Side-chain swaps in a minibinder against a PTS EIIB type-3 domain

The target is a PTS EIIB type-3 domain-containing protein from Coriobacteriales. Its binding site is largely helical, with nonpolar side chains lying between small polar groups at one end and charged groups at the other.

Target sequence: MKKVVVCCTMSVTSSLLVIKMREIIEQRGLDIDIEALPASDAVNEISNADLIMLAPMVSDAKEAFEGAGAKKVVVITSDNYLNYRASDVLDQAVLALDE

Starting minibinder, 91 residues: SNLRKVYMEDKLYDYFRDKYGLEFYVDDDGNIYALNKDGNIVAEYDAYEDESYIYEENFPESEREEEEDIRALREYVKLIHRQLKRRGEVQ

Computed backbone of the complex, before any changes:
């Protein structure tokens, strides 16, 4: 089971995006556990997360997560995030997990 | 068609219930309705046309500028339909 954390401002957008990603994870039979957390909680998951995905409004935190020991950190584009493009974001996650 | 109450186990369900007092319903045709506490439709999903609609006049005036919530609710009523279909609760 790979663990993915979406770091966000706890908006309805990130909640909806993650729910849609979970639907696709189930449809594809992927062994991924995904959740959305605010930055304050996401920092506590650095050692447990296989991937940190930053929502665009928190993209400035990338270097901080990397410096704190995050295994992998990527930034979700504003276009994918604001338009709920769950399949594209999941593809980004799978690619990053395979690196 | 008769309306039956929908229950979802996700954070958006709790959010819209707690912030806006919304309850969700499905009819025999698979259409989804989000009703406010006065029984007025705030959002609906038309299963025949596969389209979602927001009725901004039924939002509290102080909340009509919550563009993120409105956008999410429009998508969420469609998501509810999809989830009920996966559960076998609609055609």
């Amino acid at each position: 089971m790979k663990k993915v954390v979406v770091c966000c401002t706890m908006s309805v957008t990130s909640s909806l995006l993650v729910i849609k990603m979970r639907e696709i994870i189930e449809q594809r039979g992927l062994d991924i556990d995904i959740e959305a957390l605010p930055a304050s909680d996401a920092v506590n998951e650095i050692s447990n997360a296989d991937l940190i995905m930053l929502a665009p409004m928190v993209s400035d935190a990338k270097e901080a997560f990397e410096g704190a020991g995050a295994k992998k950190v990527v930034v979700i584009t504003s276009d994918n995030y604001l338009n709920y493009r769950a399949s594209d974001v999941l593809d980004q996650a799978v690619l990053a997990l395979d690196e | 068609s008769n309306l039956r109450k929908v229950y979802m186990e996700d954070k958006l369900y709790d959010y819209f219930r707690d912030k806006y007092g919304l309850e969700f319903y499905v009819d025999d045709d698979g259409n989804i309705y989000a009703l406010n506490k006065d029984g007025n439709i705030v959002a609906e999903y038309d299963a025949y046309e596969d389209e979602s609609y927001i009725y901004e006049e039924n939002f509290p005036e102080s909340e009509r500028e919550e563009e993120e919530d409105i956008r999410a609710l429009r998508e969420y009523v469609k998501l509810i339909h999809r989830q009920l279909k996966r559960r076998g609760e609609v055609q």

All structures and binding effects described here are computed, and none has been measured in an experiment.

In the starting design, binder Asp10 in a loop, Leu12 and Tyr15 in helix 1, and Ala72 and Leu79 in helix 2 together cover target Val12, Leu16 and Ile19. Helix 2 also offers Glu68 to target Ser11 and Thr13, and Glu75, Arg82 and Arg86 to target Lys20, Glu23 and Glu26. Each variant is made from, and compared with, the best design so far, called the reference.

As a variant of the starting reference, L12S is predicted to be a far weaker binder. Binder Leu12 rests against target Val12, Ser15, Leu16 and Ile19, whereas the serine version has no reliable placement. Lost nonpolar contact is a plausible cause in this setting, and the reference stands.

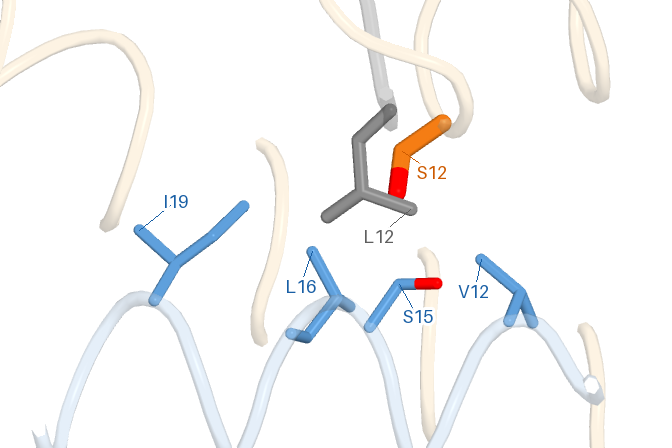
L12S beside target Val12, Ser15, Leu16 and Ile19, with the old side chain gray, the new one orange and target residues blue. In every panel, a dashed line is a polar contact in that particular model; the text follows the consensus of the predictions, so the two can differ.

The E68D variant engages the target less strongly than the reference in the prediction. Binder Glu68 hydrogen-bonds to target Ser11 and Thr13, including the latter's backbone, and touches target Val12. Aspartate keeps the charge but is one carbon shorter, so it may not reach these partners, although its docking is too uncertain to tell. Glutamate stays.

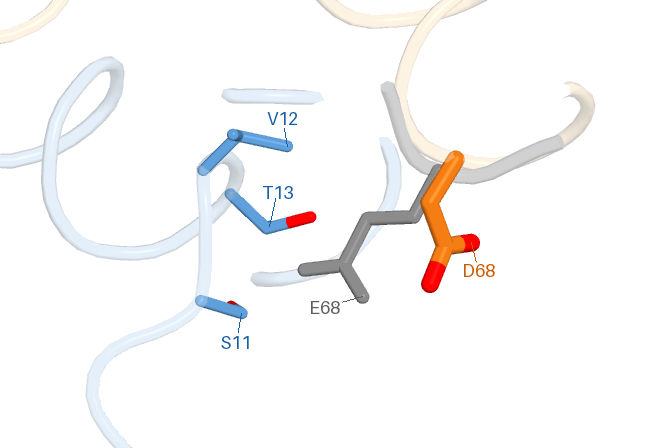
E68D with target Ser11, Val12 and Thr13.

For K11E/L12S, predicted affinity falls sharply. Binder Lys11, in helix 1, only grazes target Met10 and Ala36, and the variant yields no dependable structure. Reversing this charge evidently does not rescue the serine swap, and neither change is kept.

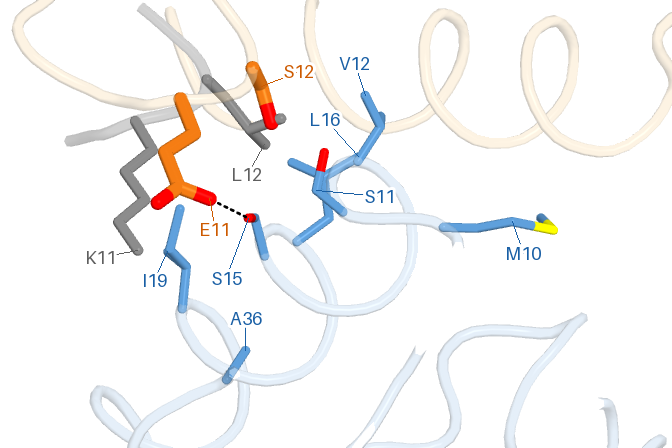
K11E/L12S among target residues including Met10, Val12, Leu16, Ile19 and Ala36.

The R82E/R86E variant is expected to bind less tightly than the reference. Binder Arg82 and Arg86 form salt bridges with target Glu23 and Glu26, respectively, while both new glutamates sit near target Glu23. Attraction probably gives way to repulsion, though the share of each swap is unknown. The arginines remain.

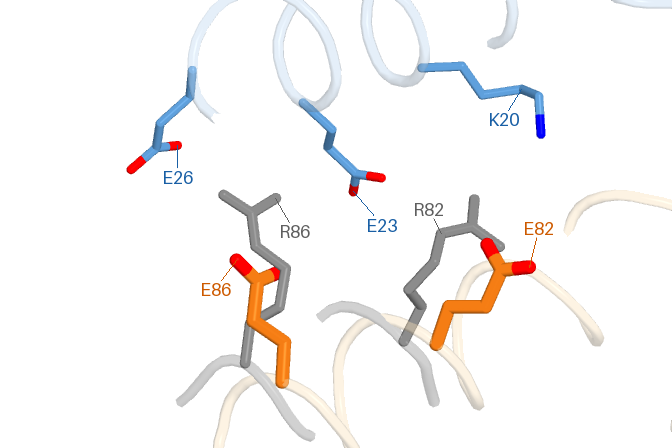
R82E/R86E with target Lys20, Glu23 and Glu26.

Relative to the reference, L12M/Y15W is modelled as a much weaker binder and is set aside. Binder Leu12 and Tyr15 both touch target Val12. Methionine is longer and tryptophan bulkier, so the pair may fit poorly despite being hydrophobic, but no trustworthy complex emerges to show how.

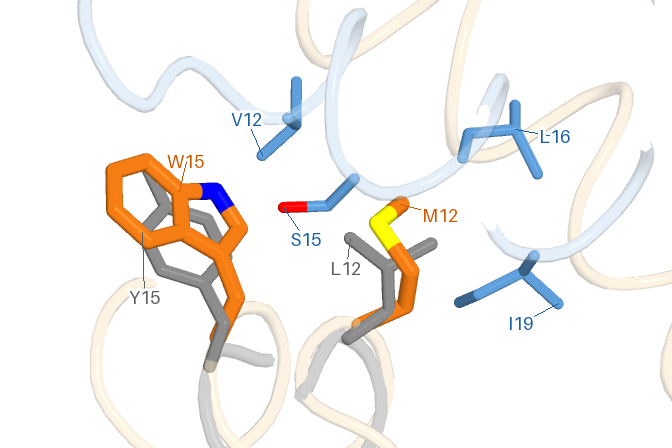
L12M/Y15W with target Val12, Ser15, Leu16 and Ile19.

The L12S/L79I variant is predicted to engage the target more strongly than the reference. Binder Ser12 gives up leucine's broad contact, but hydrogen-bonds to target Ser15 and still touches target Leu16. Binder position 79 moves from target Ile19 to Leu16 and Lys20. Binder Phe16 now meets target Val12, binder Tyr76 meets target Leu16, and binder Glu75 shifts its packing from target Leu16 to Lys20. Binder Glu68 loses target Val12 and the backbone bond to target Thr13.

Since L12S alone fares so poorly, its effect depends on binder position 79. Isoleucine branches closer to the backbone than leucine, and together with the small serine it may let the helices settle differently, bringing the aromatic rings into contact. This variant becomes the reference.

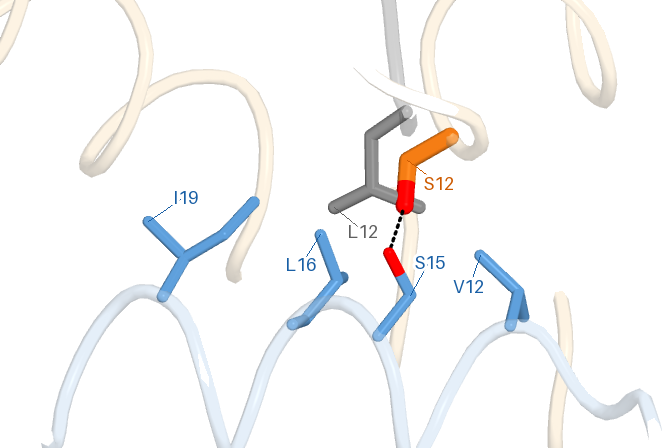
The L12S swap of L12S/L79I, with target Val12, Ser15, Leu16 and Ile19.

With Y15V, computed affinity goes down. Both tyrosine and valine at this helix 1 position touch target Val12, so the partner is unchanged. The larger ring may simply cover it better, and tyrosine is retained.

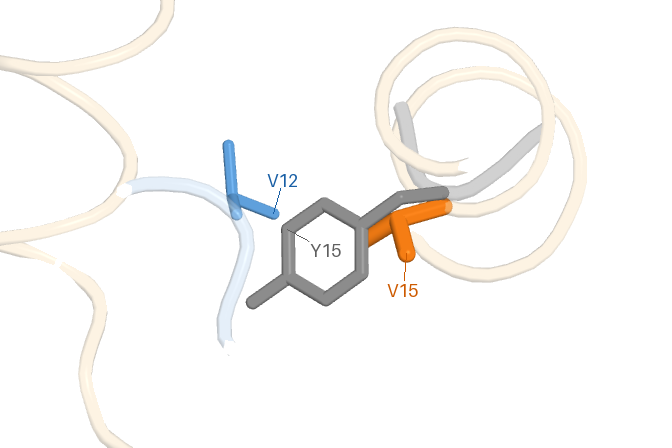
Y15V beside target Val12.

The R82P variant should, by prediction, bind far less tightly than the reference. Binder Arg82 pairs with target Glu23, and the proline version cannot be placed with confidence. Proline lacks both the charge and the backbone hydrogen needed within a helix, so it may also distort helix 2. It is discarded.

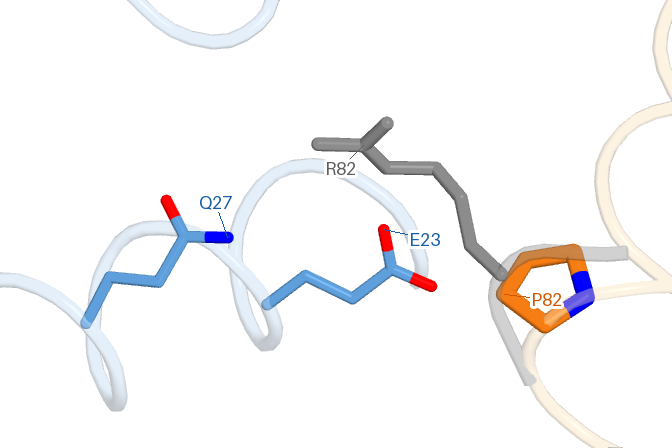
R82P with target Glu23 and Gln27.

As a variant of the reference, D10I/R86H is a far weaker predicted binder. Binder Asp10 lies against target Ile19, while binder Arg86 touches target Glu23 and bridges to target Glu26. Histidine, shorter and mostly neutral, would probably lose that bridge. However, the variant's geometry is unresolved and neither swap can be singled out, and both are dropped.

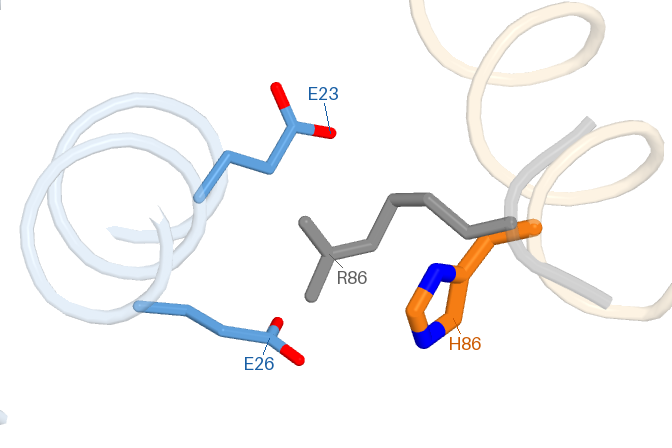
The R86H swap of D10I/R86H, with target Glu23 and Glu26.

The E63L variant engages the target more strongly than the reference in the model. This binder loop position makes no lasting target contact with either side chain, and the only interface change is that binder Ser12 loses its hydrogen bond to target Ser15. The contacts do not explain the gain. E63L joins the reference.

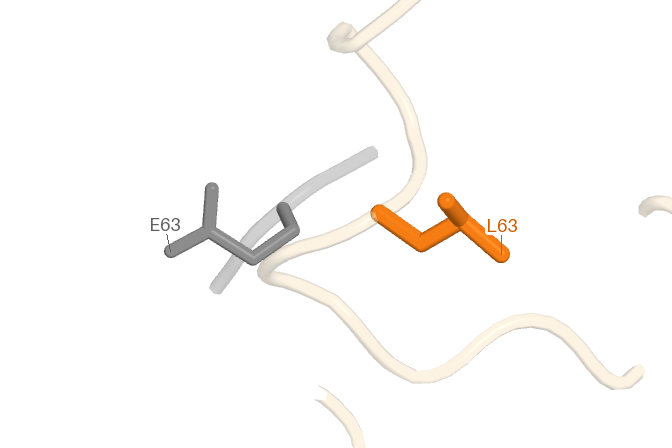
E63L, with no target residue near enough to draw.

For A72I, predicted affinity drops steeply. Binder Ala72 sets its methyl group against target Val12, and isoleucine leaves no well-defined binding arrangement. A larger, branched side chain probably crowds a spot where helix 2 approaches the target closely. Alanine stays.

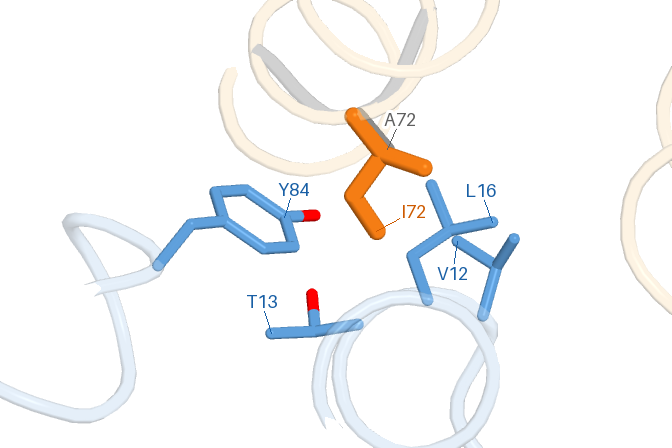
A72I laid onto the earlier design's pose, with target Val12, Thr13, Leu16 and Tyr84.

The E75M variant is expected to bind much less tightly than the reference. Binder Glu75 lies against target Lys20 and Tyr84 and forms a salt bridge with that lysine. Methionine preserves both packing contacts but loses the bridge, which suggests that the charge matters and packing alone is insufficient. Glutamate is kept.

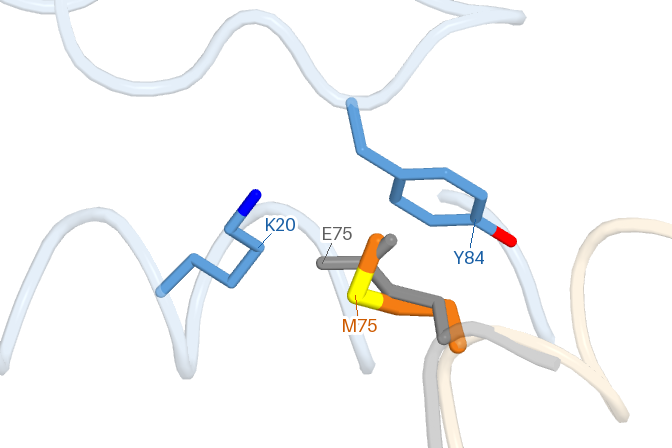
E75M with target Lys20 and Tyr84.

Compared with the reference, D10S is modelled as a weaker binder. Binder Asp10 touches target Ile19, whereas the smaller serine finds no regular partner. Elsewhere, binder Gln83 loses its hydrogen bond to target Glu23, binder Glu68 gains contact with target Leu82, and binder Arg82 is no longer near the like charge of target Lys20. The lost contacts apparently outweigh these compensations, and aspartate remains.

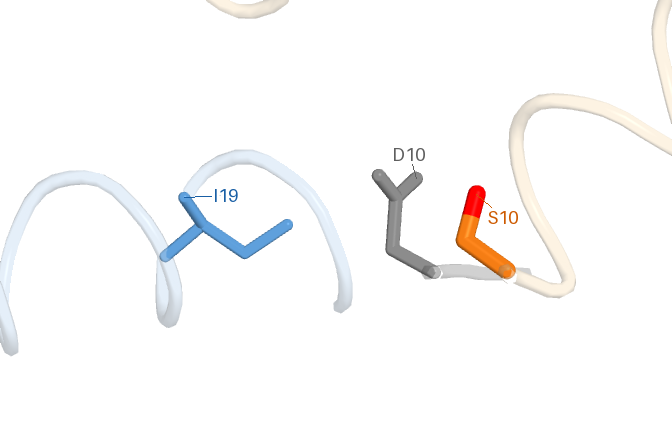
D10S beside target Ile19.

The R82H variant is predicted to engage the target far less strongly than the reference. Binder Arg82 bridges to target Glu23 despite the nearby positive charge of target Lys20. Histidine holds no consistent contact, and the binder shifts. As with glutamate and proline here, the likely problem is the loss of a long, positive side chain, and the swap is not kept.

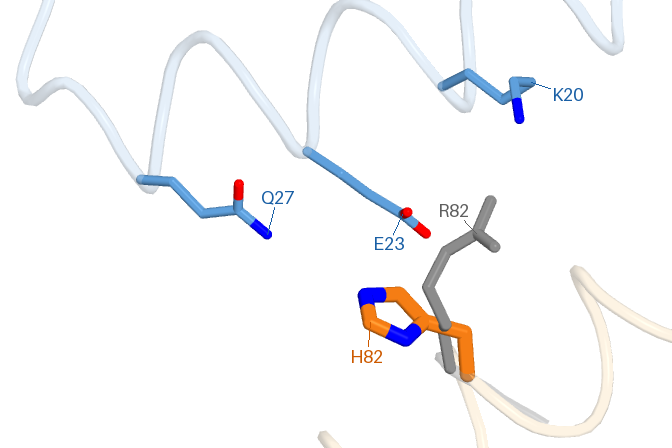
R82H with target Lys20, Glu23 and Gln27.

With S12L, which restores the original leucine, computed affinity declines. Binder Leu12 again reaches target Val12, Ser15, Leu16 and Ile19, and binder Arg71 gains target Tyr84. Yet binder Phe16 and Tyr76 lose their target contacts, and binder Glu75 shifts its packing from target Lys20 back to Leu16. With isoleucine at binder position 79, leucine seems to obstruct a better overall arrangement, even though it touches more of the target itself. Serine stays.

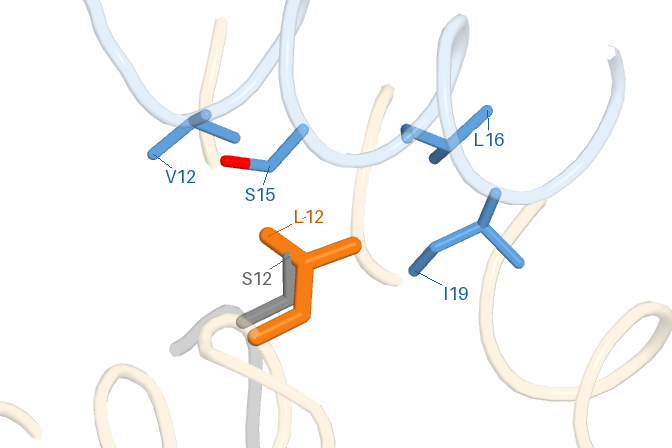
S12L with target Val12, Ser15, Leu16 and Ile19.

The L35K variant should bind more tightly than the reference, according to the prediction. Binder position 35, in strand 3, has no persistent target contact before or after. Lysine might suit the binder's own surface or overall charge, but the interface offers no explanation. L35K is carried forward.

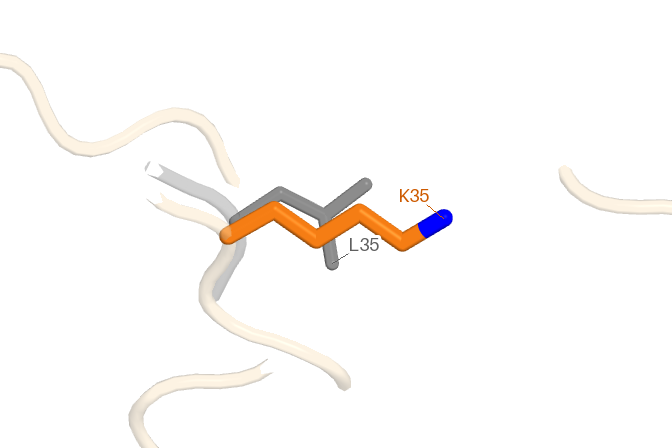
L35K, with no target residue close enough to show.

As a variant of this new reference, E75D is predicted to be a far weaker binder. Binder Glu75 contacts target Lys20 and Tyr84, but with aspartate the binder docks differently, and the new residue hydrogen-bonds to target Thr9 and lies against it and target Met57. Taken with E75M, this suggests that the position needs reach as well as charge. The reference is unchanged.

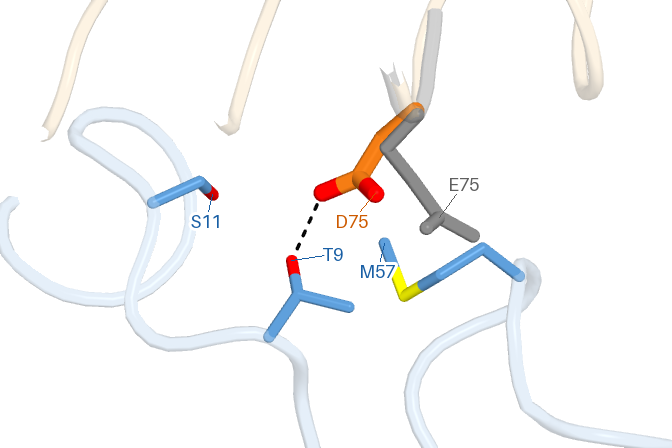
E75D with target Thr9, Ser11 and Met57, the old binder laid onto the new pose.

The S12A/E68D variant engages the target about as strongly as the reference in the model. Binder Ala12 touches target Leu16 just as serine does. Binder Asp68 loses glutamate's hydrogen bond and packing with target Thr13 and only brushes target Leu82. Binder Arg71 and Arg86 gain contact with target Tyr84 and Glu23, respectively, while binder Ala72 loses target Val12. E68D may cost less than before because the glutamate now has fewer partners, or alanine may offset it. Neither swap is adopted.

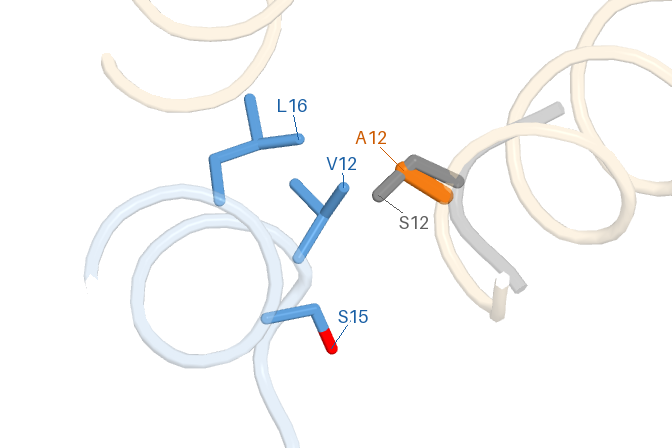
The S12A swap of S12A/E68D, with target Val12, Ser15 and Leu16.

For I54L, predicted affinity is essentially level. Binder position 54, in strand 5, has no stable target contact with either of these similar nonpolar residues, so little change is unsurprising. Isoleucine remains.

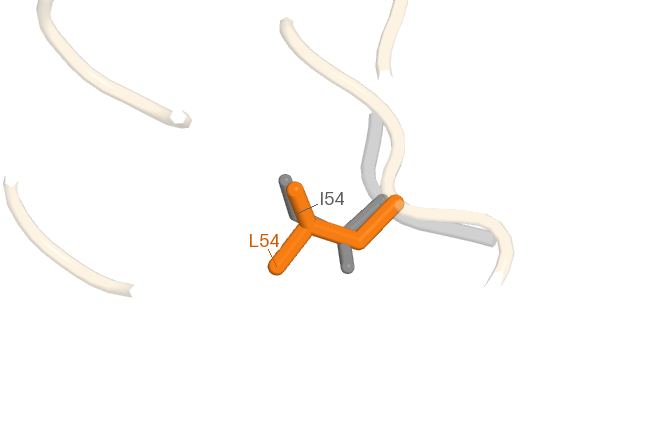
I54L, with no target residue within drawing range.

The best design overall carries L12S/L35K/E63L/L79I. It is predicted to bind far better than the start, and its interface is modelled with confidence.

Final sequence: SNLRKVYMEDKSYDYFRDKYGLEFYVDDDGNIYAKNKDGNIVAEYDAYEDESYIYEENFPESLREEEEDIRALREYVKIIHRQLKRRGEVQ

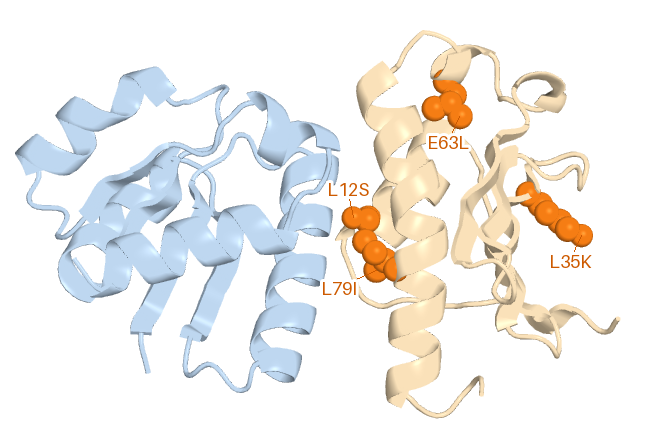
The final complex, with the target pale blue, the binder pale orange and side chains that differ from the start as orange spheres.

The predictions favor a binder that spreads its packing across the target's nonpolar patch. Binder Tyr15, Phe16 and a small Ala72 cover target Val12, binder Ser12, Tyr76 and Ile79 cover target Leu16, and binder Asp10 meets target Ile19. A small residue at binder position 12 is favored in combination with Ile79, whereas serine there is strongly disfavored with Leu79. Binder Lys35 and Leu63 also help, for reasons the contacts do not reveal.

Along helix 2, the predictions favor long side chains that complement the target's polar groups: binder Glu75 for target Lys20, binder Arg82 and Gln83 for target Glu23, and binder Arg86 for target Glu26, although Gln83 is never varied and Arg86 never alone. Binder Glu68 at target Thr13 appears more negotiable. The changes to avoid in the binder are added bulk at position 72, trimming Tyr15 or Asp10, shortening or neutralizing Glu75, and giving up the positive charge that faces the target's glutamates.